# Substitutions in a nanobody against PilT

The target was the twitching motility protein PilT from Nocardiopsis, possibly a single domain of it.

Target sequence: MTVLRPRGLILDAGALLQAEDKPNGEVWTYCLQEVEAGRRPLLPAAVLAQVWRGGSRQAGLARVVKVTEVLDFGEDDAKRVGAMLGVSGTCDVVDATVVHASMRTRYAVVTSDPGDISAIGNALNYRVPLITV

Starting nanobody, numbered sequentially: QVQLQESGGGLVQPGGSLRLSCAASGSLLSKYFNGWYRQDPGKGRELVALILPKGDTHYAGSVKGRFTISRDNAKNTVYLEMSSLKPEDTAVYYCNAKLFESPNRAENFWGQGTQVTVSS

Predicted structure:
Amino acid sequence: MTVLRPRGLILDAGALLQAEDKPNGEVWTYCLQEVEAGRRPLLPAAVLAQVWRGGSRQAGLARVVKVTEVLDFGEDDAKRVGAMLGVSGTCDVVDATVVHASMRTRYAVVTSDPGDISAIGNALNYRVPLITV
Amino acid sequence: QVQLQESGGGLVQPGGSLRLSCAASGSLLSKYFNGWYRQDPGKGRELVALILPKGDTHYAGSVKGRFTISRDNAKNTVYLEMSSLKPEDTAVYYCNAKLFESPNRAENFWGQGTQVTVSS
């Protein structure tokens, strides 16, 4: 019971690529723990766009996506993310979308590159909870 | 409200096979995350196998290659095919069904369990 991470998860592209490379590795393990806790990991649609190619080599990534809730990216999201890029002085829309999802939910971001995520959050006076993979 | 009924457990020799069944009433299992869990006395339940609504599967490392989870939608039943059984597989096996009402809220249902004993 206490091995589960009760705070919720948001997956970035690095996390999905790790799940593709290591289908039964730690990213898949975290996703299973969330499902067992009654939560689906969150996956911004823009992150999915960065990594999805549709080939058979992506079976591990596809399985992860199937346990997630894919978050839509509508006009309101686009405007909020755009404002975040302006305030942070950065240009990575997808990383900002991931930080935005974390700000809304307080969920931890699972990432292979925590520096980029934390830099955006710090510029917005938000310390992103991080799980580095 | 949703009821799960396991069957198929029993005593078997090492190397033997068993097929566990979990029949559901009150709701269609095809919409659920379905799992088989097992429990040793004094320990928590361990996930053995999982089948997603769209049919993807996952297995614990200790059973991979020996166990197969499947779902028969016409019979509203989930199966666990167990082969090459080892004494370490001795446990009470529980069927589980989870239906996500929202990303952070799932209805969670358990069967009453069926005993599997692997002994020479």

All structures and binding outcomes here came from prediction, and none was measured.

## Round 1: Phe100Leu/Asn104Gln

Phe100Leu/Asn104Gln ranked far lower than the starting nanobody, which remained the working design. In the binder's CDR3, Phe100 had rested against target Val35, Gly38, Arg39 and Arg40, with Asn104 also against Arg39. The variant could not be placed reliably. Leucine may have covered this patch less well than a flat ring, but neither substitution was tested alone.

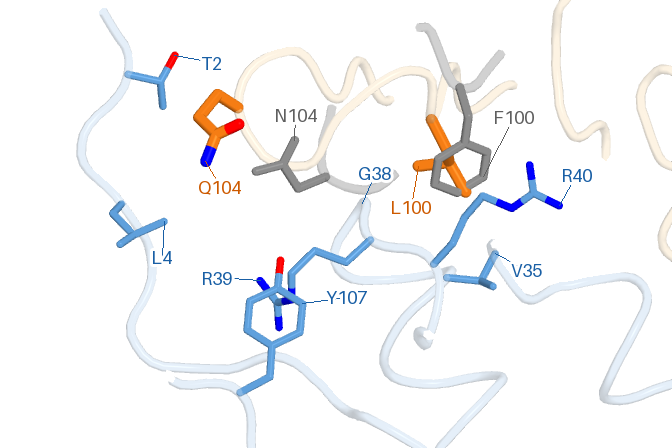
Phe100Leu/Asn104Gln near target Val35, Gly38, Arg39 and Arg40, with old side chains gray, new ones orange and target residues blue. The close-ups each come from a single predicted structure, whose polar contacts are dashed; the discussion ignores those that don't recur across predictions.

## Round 2: His58Gln

His58Gln, in CDR2, was computed to be strongly unfavorable. The binder's histidine had hydrogen-bonded to target Trp28 and lain against both Trp28 and Leu32. With glutamine, no dependable binding mode emerged. Since glutamine can also form hydrogen bonds, the ring's particular shape probably mattered.

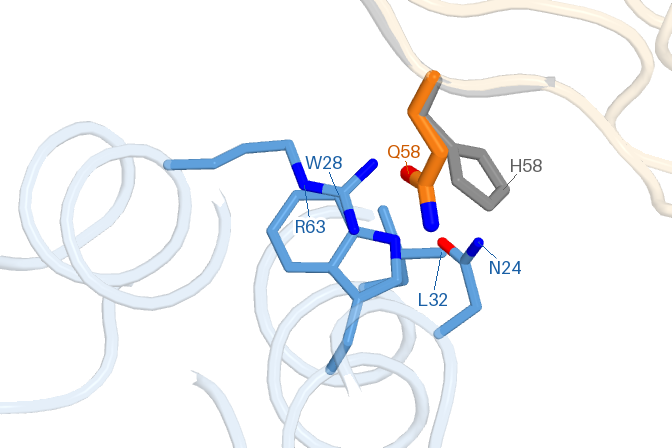
His58Gln overlaid on the earlier pose, near target Trp28 and Leu32.

## Round 3: Lys98Arg/Asn104Phe

With Lys98Arg/Asn104Phe, the design ranked much lower. Binder Lys98 had contacted target Val35 and Glu36, and binder Asn104 had met target Arg39, but the variant's placement was uncertain. Arginine kept the positive charge, so its broader tip, the bulky ring at 104, or both may have fitted poorly.

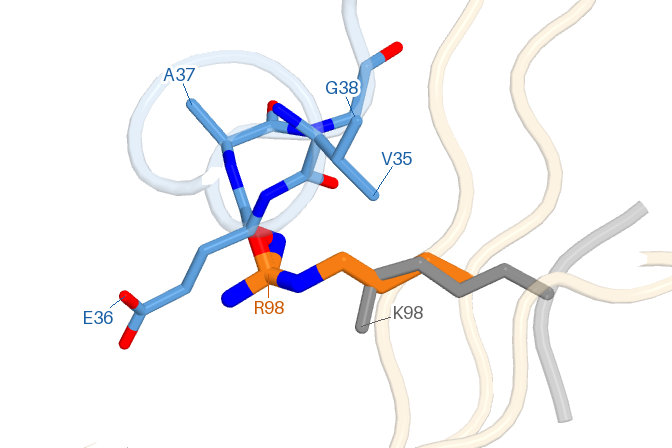
Lys98Arg beside target Val35, Glu36 and Gly38.

## Round 4: Leu50Lys

Leu50Lys ranked far below the working design. The binder's CDR2 leucine had only grazed target Leu32, yet lysine left no convincing complex. A plausible reason was the cost of partly burying a charge beside a hydrophobic helix surface.

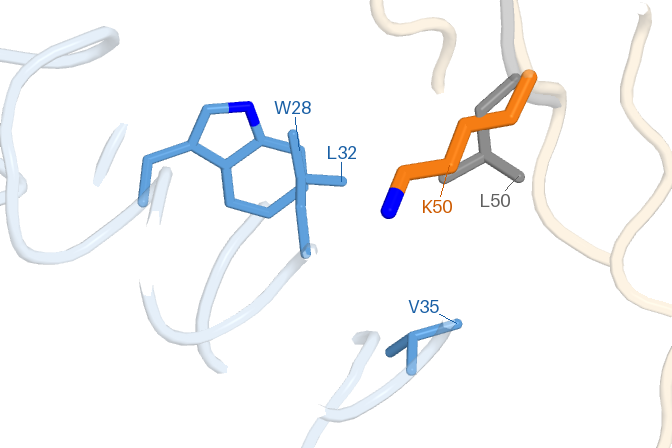
Leu50Lys superimposed on the earlier pose, with target Trp28, Leu32 and Val35.

## Round 5: Phe33Tyr/Asp56Gly/Phe100Leu

Together, Phe33Tyr/Asp56Gly/Phe100Leu were computed to be highly unfavorable. The binder's CDR1 Phe33 had sat against target Val35 and Val67, and its Asp56 had formed a salt bridge with target Lys66. The substitutions added a hydroxyl near the valines, removed the bridging carboxylate and again took away the ring at 100. Any of these could explain why the variant had no reliable orientation.

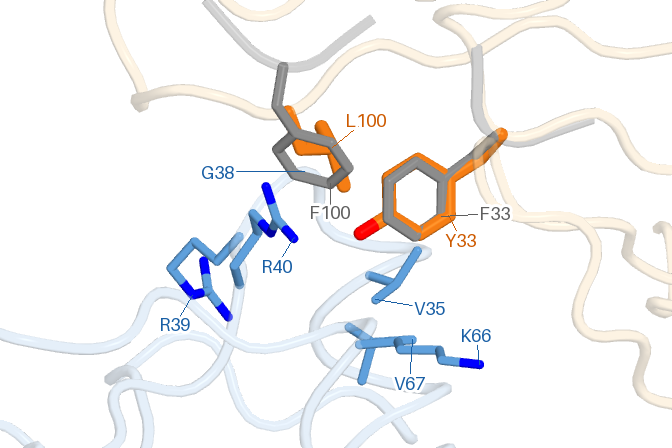
Phe33Tyr and Phe100Leu laid over the earlier pose, near target Val35, Arg40 and Val67.

## Round 6: His58Arg/Asn104Glu

His58Arg/Asn104Glu ranked much lower, and its interface could not be modelled with confidence. Arginine probably could not reproduce the compact histidine's fit against target Trp28 and Leu32. Glutamate at binder position 104 might in principle have paired with target Arg39, but its own effect could not be separated.

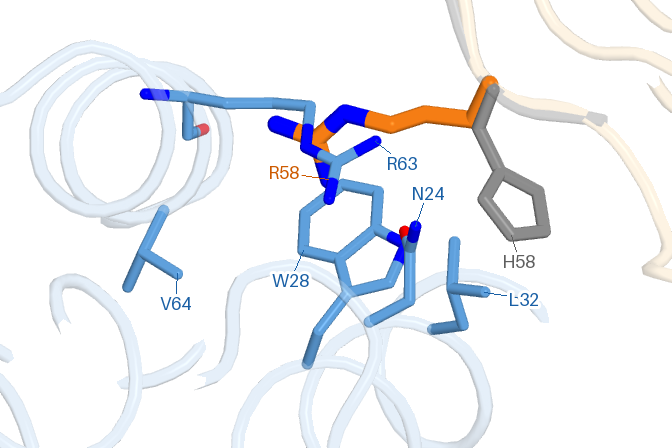
His58Arg overlaid on the earlier pose, among target Trp28, Leu32 and Arg63.

## Round 7: His58Tyr/Asn104Arg/Arg105Leu

The computed effect of His58Tyr/Asn104Arg/Arg105Leu was strongly unfavorable. No trustworthy arrangement remained. Tyrosine may have been too long for the site at target Trp28, and arginine at 104 risked repelling target Arg39. Binder Arg105 had hydrogen-bonded to target Gly38 through the backbones, which leucine could in principle also do.

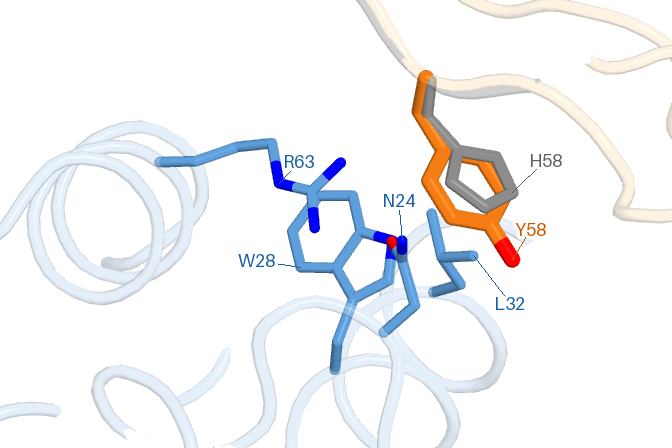
His58Tyr placed on the earlier pose, beside target Trp28 and Leu32.

## Round 8: Phe100Tyr

On its own, Phe100Tyr ranked far lower. One added hydroxyl was enough to make the binder's placement uncertain. The site formed by target Val35 and the Gly38–Arg40 loop may have offered it neither room nor a hydrogen-bond partner. A close fit to phenylalanine would also be consistent with the variants carrying leucine here.

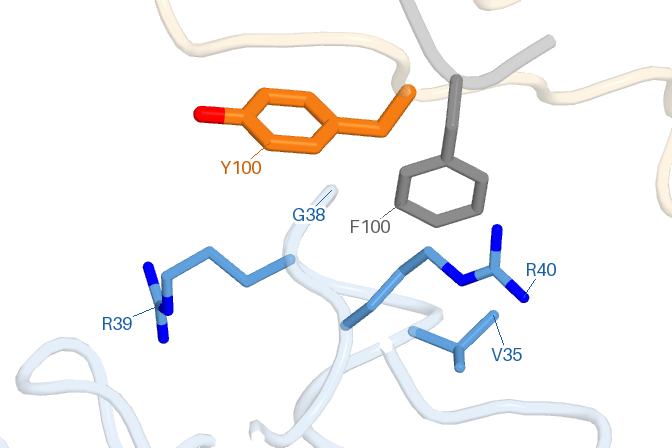
Phe100Tyr superimposed on the earlier pose, with target Val35, Gly38, Arg39 and Arg40.

## Round 9: Leu50Met/Pro103Arg

Leu50Met/Pro103Arg was computed to be very unfavorable. Binder Pro103 had touched target Glu69 and shared a backbone hydrogen bond with target Arg40, whereas the variant gave no dependable contacts. Arginine might have suffered from the nearby positive charge of Arg40, or methionine might have disturbed the area by target Leu32.

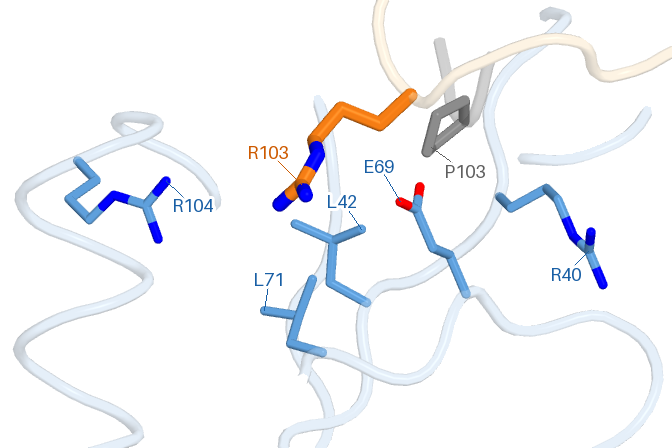
Pro103Arg near target Arg40, Leu42 and Glu69.

## Round 10: Leu52Tyr/Asn104Tyr/Arg105Gln

Leu52Tyr/Asn104Tyr/Arg105Gln ranked far below the starting nanobody, which was still the working design. Binder Leu52 had nestled against target Lys66 and Val67, where tyrosine may have been too large. The other substitutions altered the binder's CDR3 beside target Gly38 and Arg39, so the loss of a credible complex had no single identifiable cause.

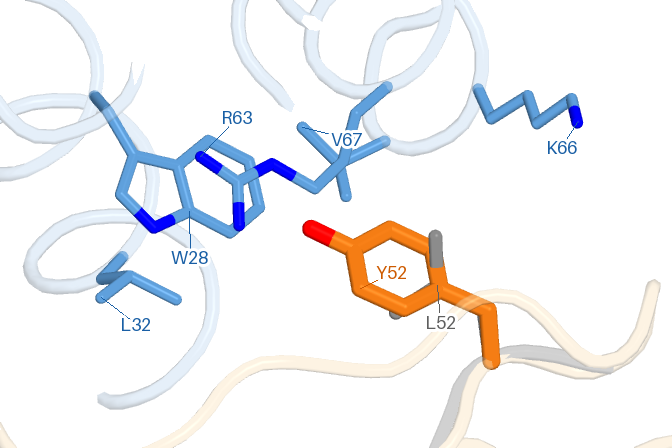
Leu52Tyr laid over the earlier pose, near target Lys66 and Val67.

## Round 11: Glu101Ile

Glu101Ile ranked higher and entered the working design. Neither side chain at this CDR3 position made lasting contact with the target. Elsewhere, binder Leu47 gained contact with target Glu36, and binder Asp56 with target Arg63. The local contacts did not explain the gain, although a β-branched residue might have influenced the loop's shape.

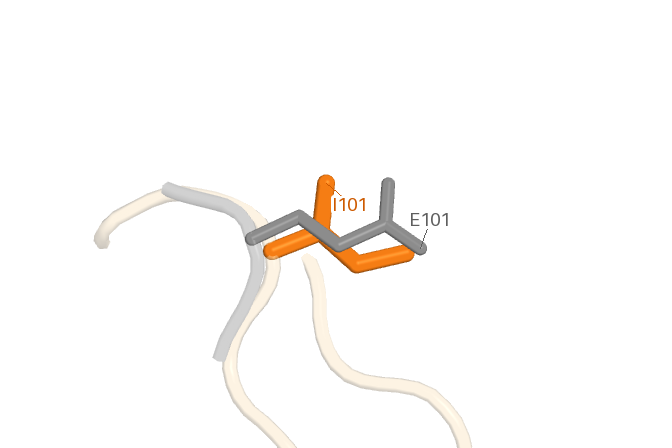
Glu101Ile, with no target residue close enough to be drawn.

## Round 12: Lys98Trp/Arg105Ser/Ala106Val

Adding Lys98Trp/Arg105Ser/Ala106Val was computed to be strongly unfavorable, and the substitutions were dropped. In the working design, Lys98 had touched target Val35, while the Arg105 backbone and Ala106 had met target Gly38. The variant could not be confidently positioned. Glycine lets a partner approach closely, so valine may have crowded that spot, as tryptophan may have crowded the adjoining helix.

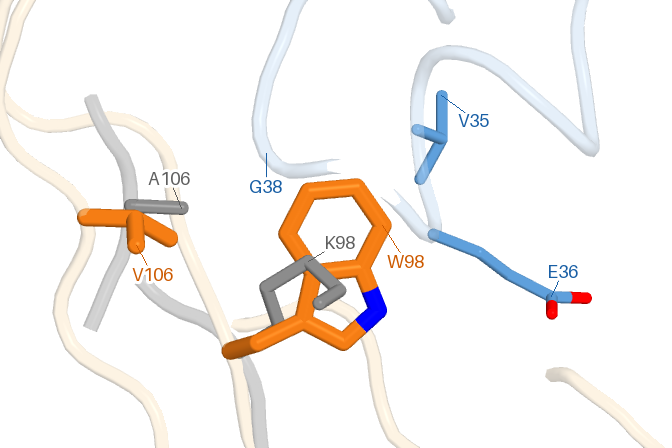
Lys98Trp and Ala106Val overlaid on the earlier pose, by target Val35, Glu36 and Gly38.

## Round 13: Pro103Tyr/Glu107Leu

Pro103Tyr/Glu107Leu was computed to be favorable and was carried forward with Glu101Ile. Binder Tyr103 kept the backbone hydrogen bond to target Arg40 and the contact with Glu69, and also reached target Leu42 and Tyr107. Binder position 107 had no persistent contact before or after. The ring's wider coverage was a plausible source of the gain, but removing the glutamate could also have contributed.

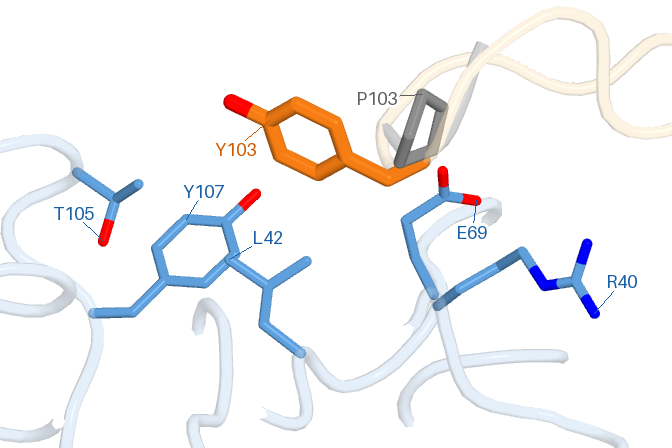
Pro103Tyr among target Arg40, Leu42, Glu69 and Tyr107.

## Round 14: Asn34Thr/Leu52Ile/Asn108Asp

The Asn34Thr/Leu52Ile/Asn108Asp variant ranked higher and became the working design. Binder Leu52 had by then been touching only target Val67, and isoleucine reached Lys66 as well, perhaps because its branching suited that helix. Binder positions 34 and 108 lacked stable target contacts in either form. Binder Leu47 also gained contact with target Leu32, while binder Lys98 returned to target Glu36 and hydrogen-bonded to its backbone. No single substitution could be credited.

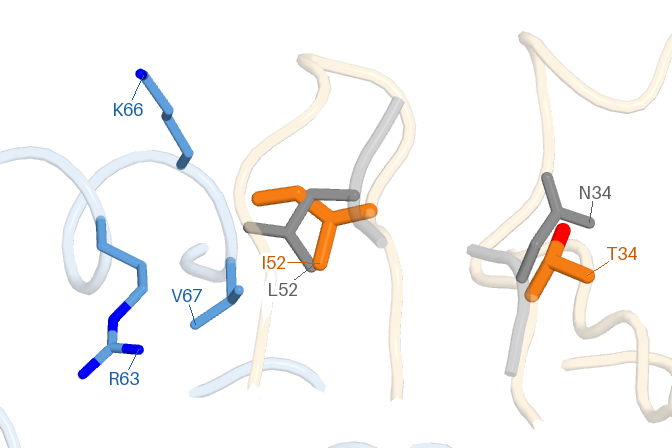
Leu52Ile and Asn34Thr, with target Arg63, Lys66 and Val67.

## Round 15: Lys98Ile

Lys98Ile ranked far lower and was not kept. The binder's lysine had lain along target Val35 and Glu36, hydrogen-bonding to the latter's backbone, and isoleucine left the binding mode unresolved. The site probably suited a slender, flexible chain with a charged tip, which would also fit the results for variants carrying arginine or tryptophan.

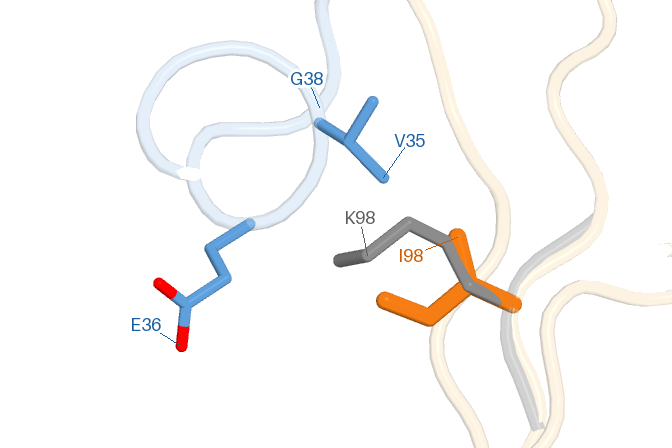
Lys98Ile placed on the earlier pose, near target Val35, Glu36 and Gly38.

## Asn34Thr/Leu52Ile/Glu101Ile/Pro103Tyr/Glu107Leu/Asn108Asp

The best design combined the substitutions of rounds 11, 13 and 14. It ranked far higher than the start and had a confidently predicted interface.

Final sequence: QVQLQESGGGLVQPGGSLRLSCAASGSLLSKYFTGWYRQDPGKGRELVALIIPKGDTHYAGSVKGRFTISRDNAKNTVYLEMSSLKPEDTAVYYCNAKLFISYNRALDFWGQGTQVTVSS

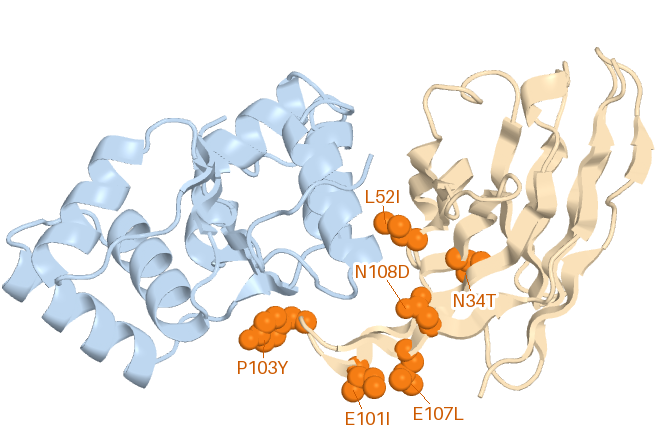
The whole final complex, with the target pale blue, the binder pale orange and side chains that differ from the start as orange spheres.

The predictions favored a binder that covered the target's helical Trp28, Leu32, Val35 and Val67 with closely fitting side chains: histidine at 58, phenylalanine at 33 and 100, and medium-sized aliphatic residues at 47 and 52. Polar contacts accompanied this packing, from binder Asp56 to target Lys66 and from binder Tyr37 and Lys98 to target Glu36. In CDR3, the favored design retained a small Ala106 against target Gly38 and extended Tyr103 toward target Leu42 and Tyr107, preserving the backbone bond to Arg40. Isoleucine was preferred to glutamate at binder position 101, despite making no steady contact.

Single substitutions gave the clearest evidence of what to avoid for predicted binding: lysine at 50, glutamine at 58, isoleucine at 98 and tyrosine at 100. Variants that changed binder Asn104 or Arg105 also ranked far lower, but always carried other substitutions, leaving the needs of those positions uncertain.